Target, a DUF3343 domain-containing protein from a Nitrospinota bacterium (possibly just one domain of it): MSLCIAVFETTHETLRAEDFFRARDVKFRPVLKPRKIGSACRMALQFDCGEMEKALAAVGDGALSLMAFYRKDEDEWVKTYAR

Starting binder, a 123-residue nanobody: QVQLVESGGGLAKPGGSLRLSCVATGTIRRMIIMGWYRQAPGKDRELVAEIAIGGSTNYADSVKGRFTISRDDAKNAVYLQMSDLKSEDTAVYYCNINARLARSPSYDAYDYWGQGTRVTVSS

Predicted starting complex, target first:
């Protein structure tokens, strides 16, 4: 089990993304964005990295302003996809 | 509009405890992030603790293990349980709530701030 987060440009987009994640049956939890990840948004959507393809599809469905996906690697966050 | 009512501040001795409460009034659809900030005389305002709608929390290093943030969405409330108080905790504490308003079709969320409650820790 690997921990991933989706980081969007704004809180507005993060909240909109929840609806699209649900539509694609991506299990997620809204979380505080890690401080080390630069962004105006205070929020991110946490999900299992095994659901990455469904999460990307959800981003596409809503044309969401995704900044990046990150995977937790020990004590660091590693960018695994960016637009 | 939304108003925040803070309570629970006051005078404490070192090693003591206080519980801060903040209740939002108004028509709120969803509280997204809630938190506590503090400002000591001559210093910048700093984050103390915050909690997201999913339950994820973040604490300032100086309060980890001593303070606990919690939320009660049914009451539109956020709490800060402060234990093992130190003189360095003396400050005005401000409640912050980021929320979507009822009847708004927008996904926008707005920040609301309390007026502050004073906490004084002295021997």
């Amino acid at each position: 089990m690997s921990l991933c987060i989706a980081v969007f440009e704004t809180t507005h987009e993060t909240l909109r993304a929840e609806d699209f994640f649900r539509a694609r049956d991506v299990k997620f939890r809204p979380v505080l964005k890690p401080r080390k990840i630069g962004s105006a948004c205070r929020m991110a959507l946490q999900f299992d990295c095994g659901e990455m393809e469904k999460a990307l599809a959800a981003v596409g469905d809503g044309a969401l302003s995704l900044m990046a996906f990150y995977r937790k690697d020990e004590d660091e966050w590693v960018k695994t996809y960016a637009r | 509009q939304v108003q925040l009512v803070e309570s629970g501040g006051g005078l404490a001795k070192p090693g003591g405890s206080l519980r801060l409460s903040c209740v939002a009034t108004g028509t709120i659809r969803r509280m997204i992030i809630m938190g506590w900030y503090r400002q000591a005389p001559g210093k910048d305002r700093e984050l103390v603790a915050e909690i997201a709608i999913g339950g994820s929390t973040n604490y300032a290093d100086s309060v980890k293990g001593r303070f606990t943030i919690s939320r009660d969405d049914a009451k539109n409330a956020v709490y800060l349980q402060m234990s093992d108080l130190k003189s360095e905790d003396t400050a005005v504490y401000y409640c912050n709530i980021n929320a979507r308003l009822a009847r708004s079709p927008s996904y926008d969320a707005y920040d609301y701030w309390g007026q502050g409650t004073r906490v004084t820790v002295s021997s």

The site took in a helical face of the target (T11, H12, L15, R16, E18, D19), a strand running from R29 to L32, and the nearby R42 and M43. In the starting model, the nanobody's CDR2 lay along the strand, CDR3 reached the helical face, and CDR1 touched both. Binder R30 formed a salt bridge with target E18 while sitting near the like-charged target R22, and binder E50 and D111 both paired with target R42.

Numbering is sequential along each chain and follows no antibody scheme. The structures were all predicted, and every effect on binding was a computational judgment of the modelled interface, with nothing measured. Each mutant was made from the best design so far, which I call the baseline, and compared with it.

## Mutant 1: I33D

Binder I33, in CDR1, rested against target L32 and R42. With I33D, the binder ended up with far worse predicted binding, and it could not be placed on the target with confidence.

An aspartate near an arginine can look attractive, but target R42 already had two acidic partners. The mutation probably traded useful hydrophobic contact for a charge that was costly to bury beside a leucine.

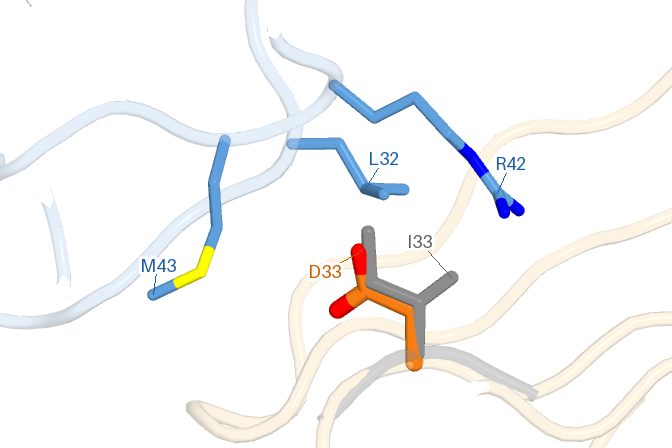
I33D laid onto the baseline pose, with the old side chain in gray, the new one in orange, and target L32, R42 and M43 in blue. Dashes in these pictures mark polar contacts in a single prediction; the description keeps to bonds found in a majority of the models.

## Mutant 2: S56T and Y107K

Binder S56, in CDR2, touched target V31 and hydrogen-bonded to the backbone of target L32. Binder Y107, in CDR3, lay across target H12, L15 and R16 and hydrogen-bonded to D19. Predicted binding after S56T and Y107K was greatly reduced.

No reliable pose emerged. Replacing a broad ring with a positive charge beside target R16 was a plausible cause, but neither mutation was tried alone, so the blame could not be assigned.

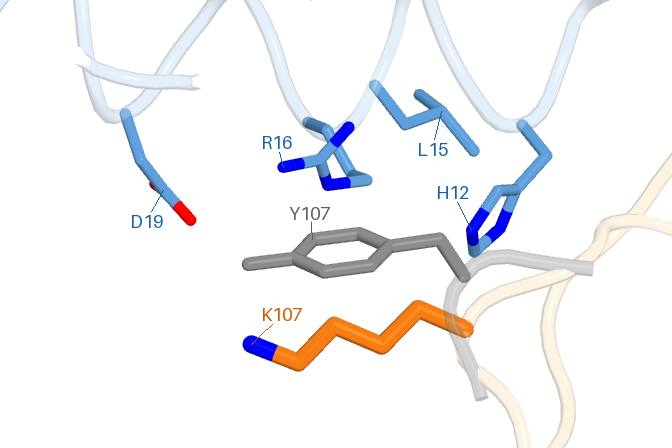
Y107K with target H12, L15, R16 and D19.

## Mutant 3: A52Y

Binder A52, in CDR2, sat against V31 and L32 of the target strand. The A52Y mutant had much lower predicted affinity than the baseline, and its placement was uncertain. Alanine can make contact where there is room for little more than a methyl group, so a tyrosine ring probably did not fit.

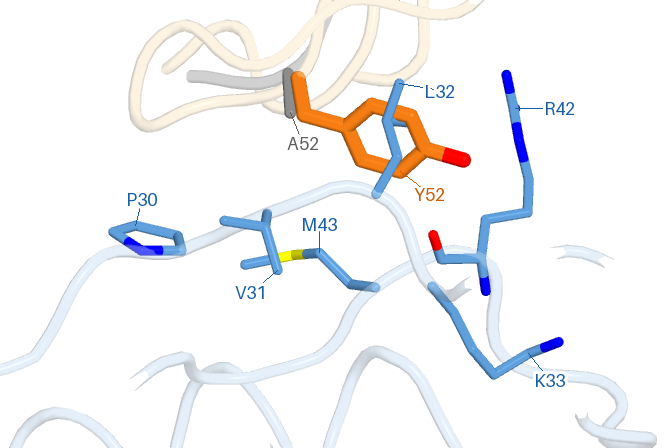
A52Y laid onto the baseline pose, with target P30, V31, L32, K33, R42 and M43.

## Mutant 4: A52Q and G55A

A52Q put a flexible polar side chain where the binder's alanine met target V31 and L32, while G55A added a methyl to a CDR2 glycine that only grazed target R29. With this pair, the nanobody was predicted to bind far worse.

The model settled on no convincing complex. That was consistent with crowding at binder position 52, although losing the glycine could also have strained the loop.

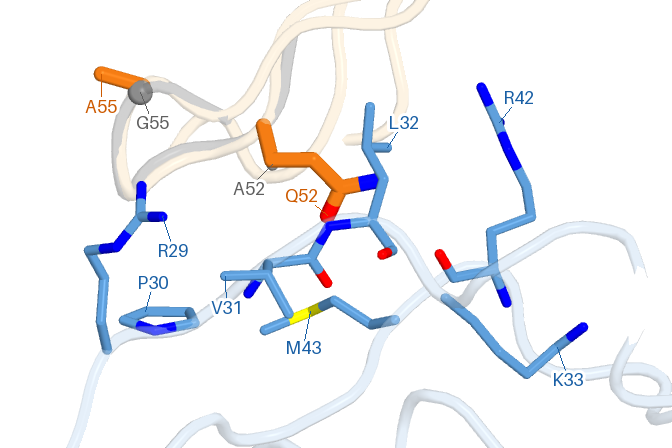
A52Q and G55A laid onto the baseline pose, with target R29 through K33, R42 and M43.

## Mutant 5: G54E

Binder G54, in CDR2, hydrogen-bonded through its backbone to target R29. Computed binding after G54E was reduced.

The pose was too uncertain to show whether the glutamate reached that arginine. Glycine allows backbone angles that other residues adopt poorly, so the mutation may have disturbed the loop shape behind the hydrogen bond.

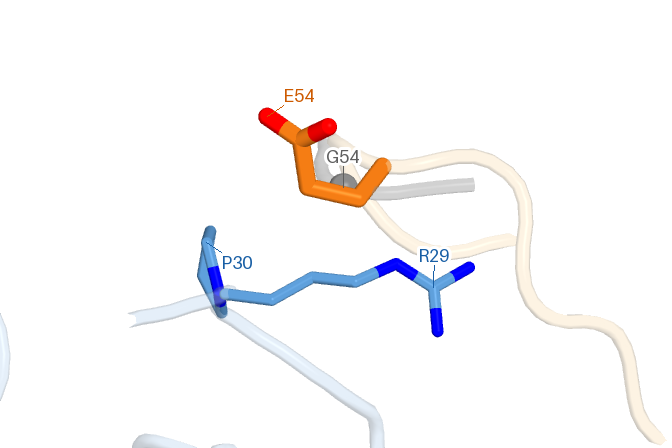
G54E with target R29 and P30.

## Mutant 6: Y107I

Y107I put a branched aliphatic residue in place of the binder tyrosine that covered target H12, L15 and R16 and bonded to D19. This mutant's predicted affinity was lower than the baseline's.

Isoleucine still touched target H12, L15 and R16, but the bond to D19 was gone. Elsewhere, binder I33 gained contact with target M43, binder D108 hydrogen-bonded to target H12, and binder R30 was no longer close to target R22. Meanwhile binder I32 lost target L15, and binder A52 lost target V31. The gains apparently did not make up for the missing bond and looser packing.

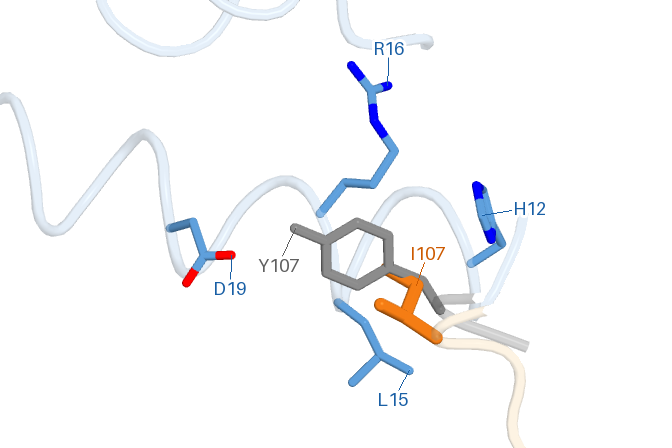
Y107I with target H12, L15, R16 and D19.

## Mutant 7: I32M

Binder I32, in CDR1, nestled against target L15 and M43. With I32M, the binder ended up with better predicted binding, and this became the baseline.

Methionine kept both contacts, and the neighboring binder I33 now reached target M43 too. An unbranched, flexible side chain likely let this hydrophobic cluster settle together more closely.

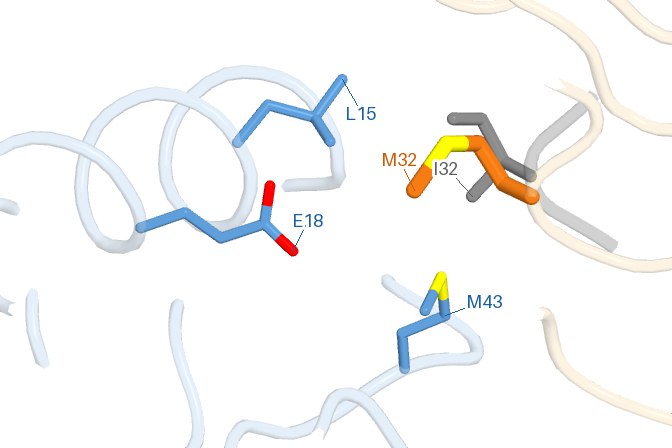
I32M with target L15, E18 and M43.

## Mutant 8: D111F

Binder D111, in CDR3, formed a salt bridge with target R42. Modelled binding after D111F fell sharply, and no trustworthy pose remained. Aromatic rings can stack against arginine, but here that seemed a poor substitute for the charge pair, and the extra bulk may have added to the cost.

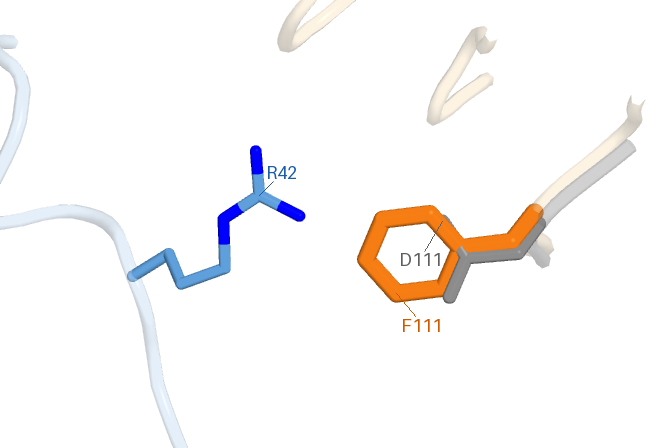
D111F with target R42.

## Mutant 9: A109P

Binder A109, in CDR3, made only glancing contact with target T11 and L15. The A109P mutant came out below the baseline in predicted affinity.

Proline packed against both residues, and binder D108 gained contact with target H12, so the contacts did not explain the loss. Proline restricts the backbone and removes its amide hydrogen, which may have suited this loop poorly.

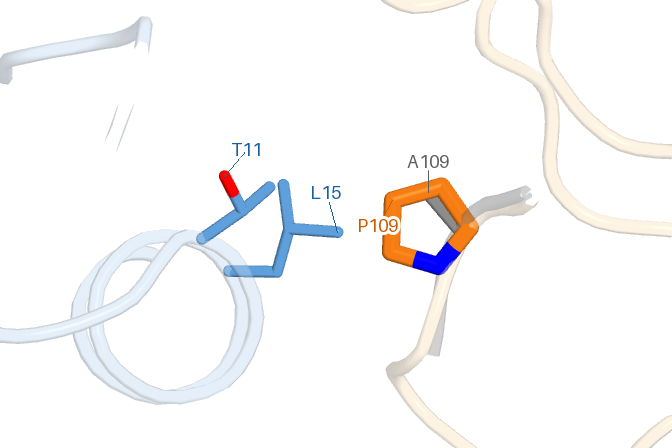
A109P with target T11 and L15.

## Mutant 10: Y107M

In the current baseline, binder Y107 packed against target H12, L15, R16 and D19 and kept its hydrogen bond to D19. With Y107M, the nanobody was expected to bind far worse.

Its position on the target could not be resolved with confidence. Methionine is hydrophobic, but it lacks the flat ring and the hydroxyl that probably held this part of CDR3 on the helix.

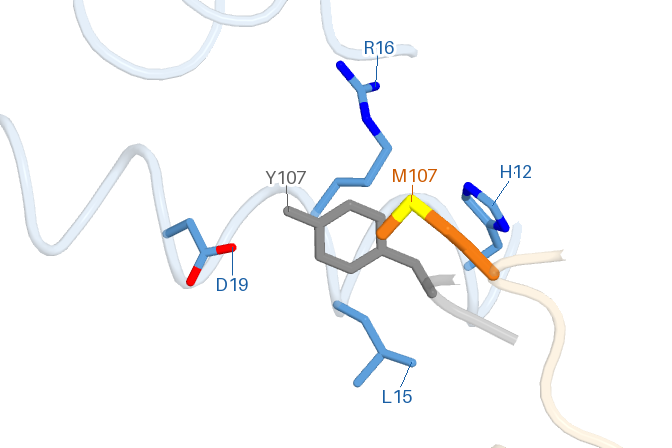
Y107M with target H12, L15, R16 and D19.

## Mutant 11: S56D and A102R

Binder S56 touched target V31 and bonded to the backbone of target L32, whereas binder A102, in CDR3, had no consistent target contact. Predicted binding after S56D and A102R improved, and both joined I32M in the baseline.

Binder D56 kept the serine's interactions and added packing against target L32, though a backbone-to-backbone hydrogen bond between binder G54 and target P30 was lost. Binder R102 found no lasting partner on the target. Aspartate may have suited a strand flanked by basic residues, but an indirect effect of the arginine was also possible, so the gain belonged to the pair.

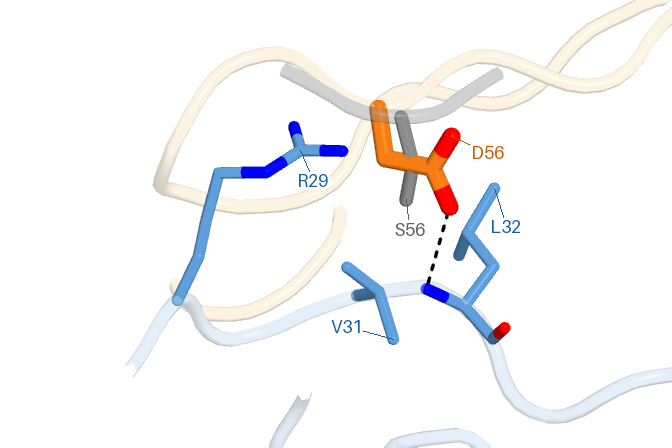
S56D with target R29, V31 and L32.

## Mutant 12: R100T

Binder R100, in CDR3, leaned on target L15. The R100T mutant had higher predicted affinity than the baseline and was carried forward.

Threonine hardly reached that leucine, so added contact was not the explanation. Removing a long, positively charged side chain may have helped beside a hydrophobic residue in a site already rich in arginine.

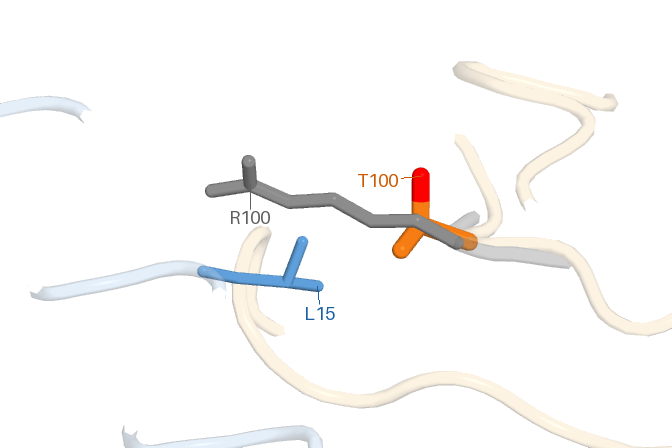
R100T with target L15.

## Mutant 13: G54Y

G54Y placed a large ring on the binder glycine whose backbone bonded to target R29. The binder ended up with worse predicted binding.

Tyrosine packed against target R29 and P30, but the hydrogen bond disappeared and binder A52 lost contact with target V31. Together with G54E, this suggested that a side chain here interfered with how CDR2 sat on the strand.

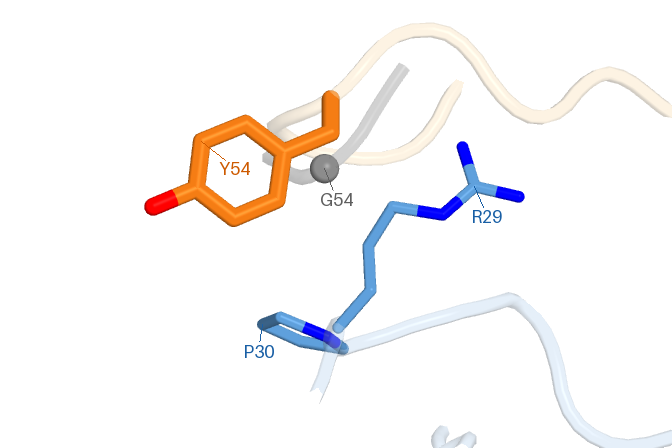
G54Y with target R29 and P30.

## Mutant 14: N98L

Binder N98, in CDR3, only brushed target T11 and R42. Computed binding after N98L improved, and the mutation entered the baseline.

Leucine touched the same residues just as lightly, leaving the gain unexplained by contacts. Better packing within the nanobody, or a lower cost of shedding water, would be my guesses.

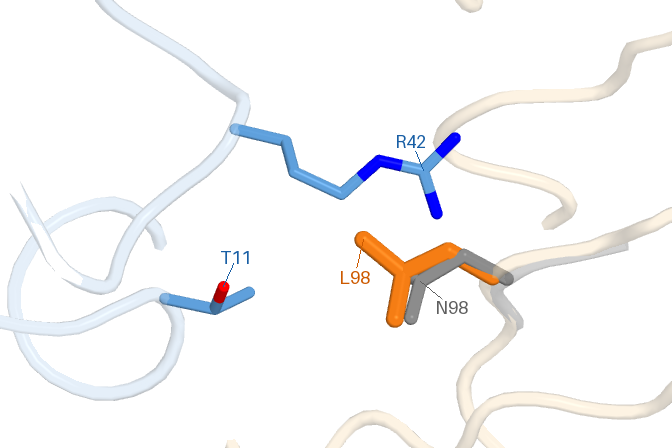
N98L with target T11 and R42.

## Mutant 15: I53Y

Binder I53, in CDR2, packed against target P30. Relative to the baseline, the I53Y mutant had lower predicted affinity.

Tyrosine kept only a marginal contact with the proline, and binder R30 came close to the like-charged target R22. The larger ring apparently could not reproduce the isoleucine's fit, and charge repulsion may have contributed.

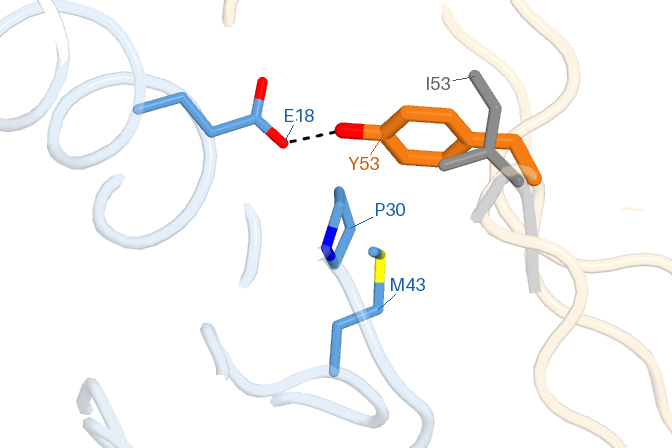
I53Y with target E18, P30 and M43.

## Mutant 16: Y107L

Binder Y107 still spanned target H12, L15, R16 and D19, with its hydrogen bond to D19. Predicted binding after Y107L was reduced.

Leucine retained target H12, L15 and R16 but lost both the packing and the bond to D19. As with isoleucine, the likely problem was that an aliphatic side chain covered only part of what tyrosine did.

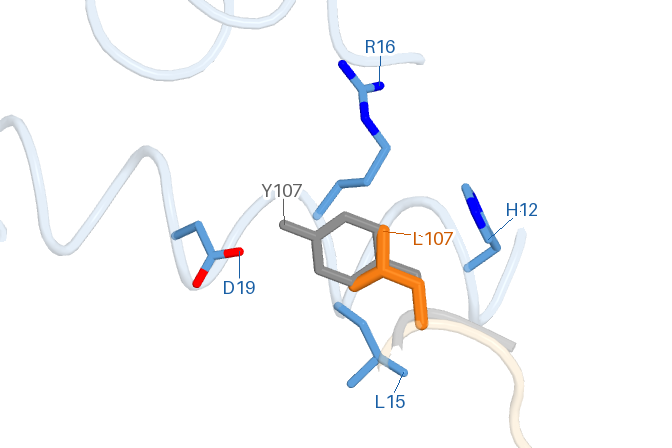
Y107L with target H12, L15, R16 and D19.

## The resulting design

The best design carried I32M, S56D, N98L, R100T and A102R: QVQLVESGGGLAKPGGSLRLSCVATGTIRRMMIMGWYRQAPGKDRELVAEIAIGGDTNYADSVKGRFTISRDDAKNAVYLQMSDLKSEDTAVYYCNILATLRRSPSYDAYDYWGQGTRVTVSS

It was predicted to bind far better than the starting nanobody, and its interface was modelled with confidence. The original salt bridges remained, and binder N96 also hydrogen-bonded to target R42.

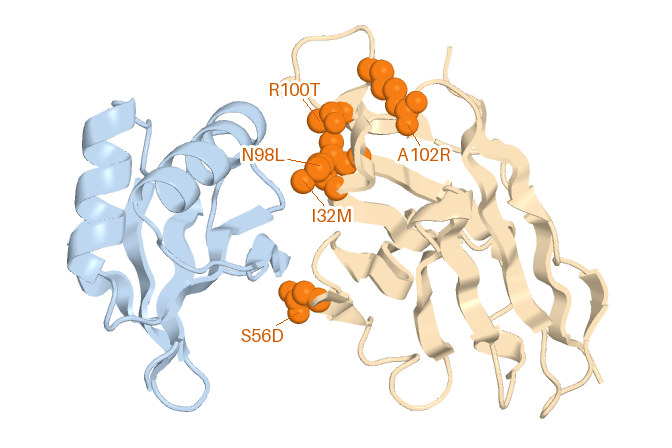
The whole final complex, with the target in pale blue, the binder in pale orange, and side chains that differ from the start as orange spheres.

## What this target wanted from a binder

On the target's helical face, the predictions favored tyrosine at binder position 107, long enough to lie across H12, L15 and R16 and bond to D19. Around target R42 they favored keeping the acidic binder D111. Binder E50 and N96 shared that arginine, and binder R30 paired with target E18, although these three were never varied. The hydrophobic patch of target L15, L32 and M43 was best served by binder M32 and I33.

Along the target strand, the favored CDR2 had a small alanine at 52, isoleucine at 53 and glycine at 54. Aspartate at binder 56 was favored in combination with R102. In CDR3, leucine at 98 and a small, neutral threonine at 100 were preferred despite making little contact.

The predictions argued against an acid at binder 33, bulk at 52, a large ring at 53, replacing the glycine at 54, aliphatic substitutes at 107, proline at 109, and trading the salt bridge at 111 for an aromatic ring. Extra contact with the target was not enough by itself to improve predicted binding.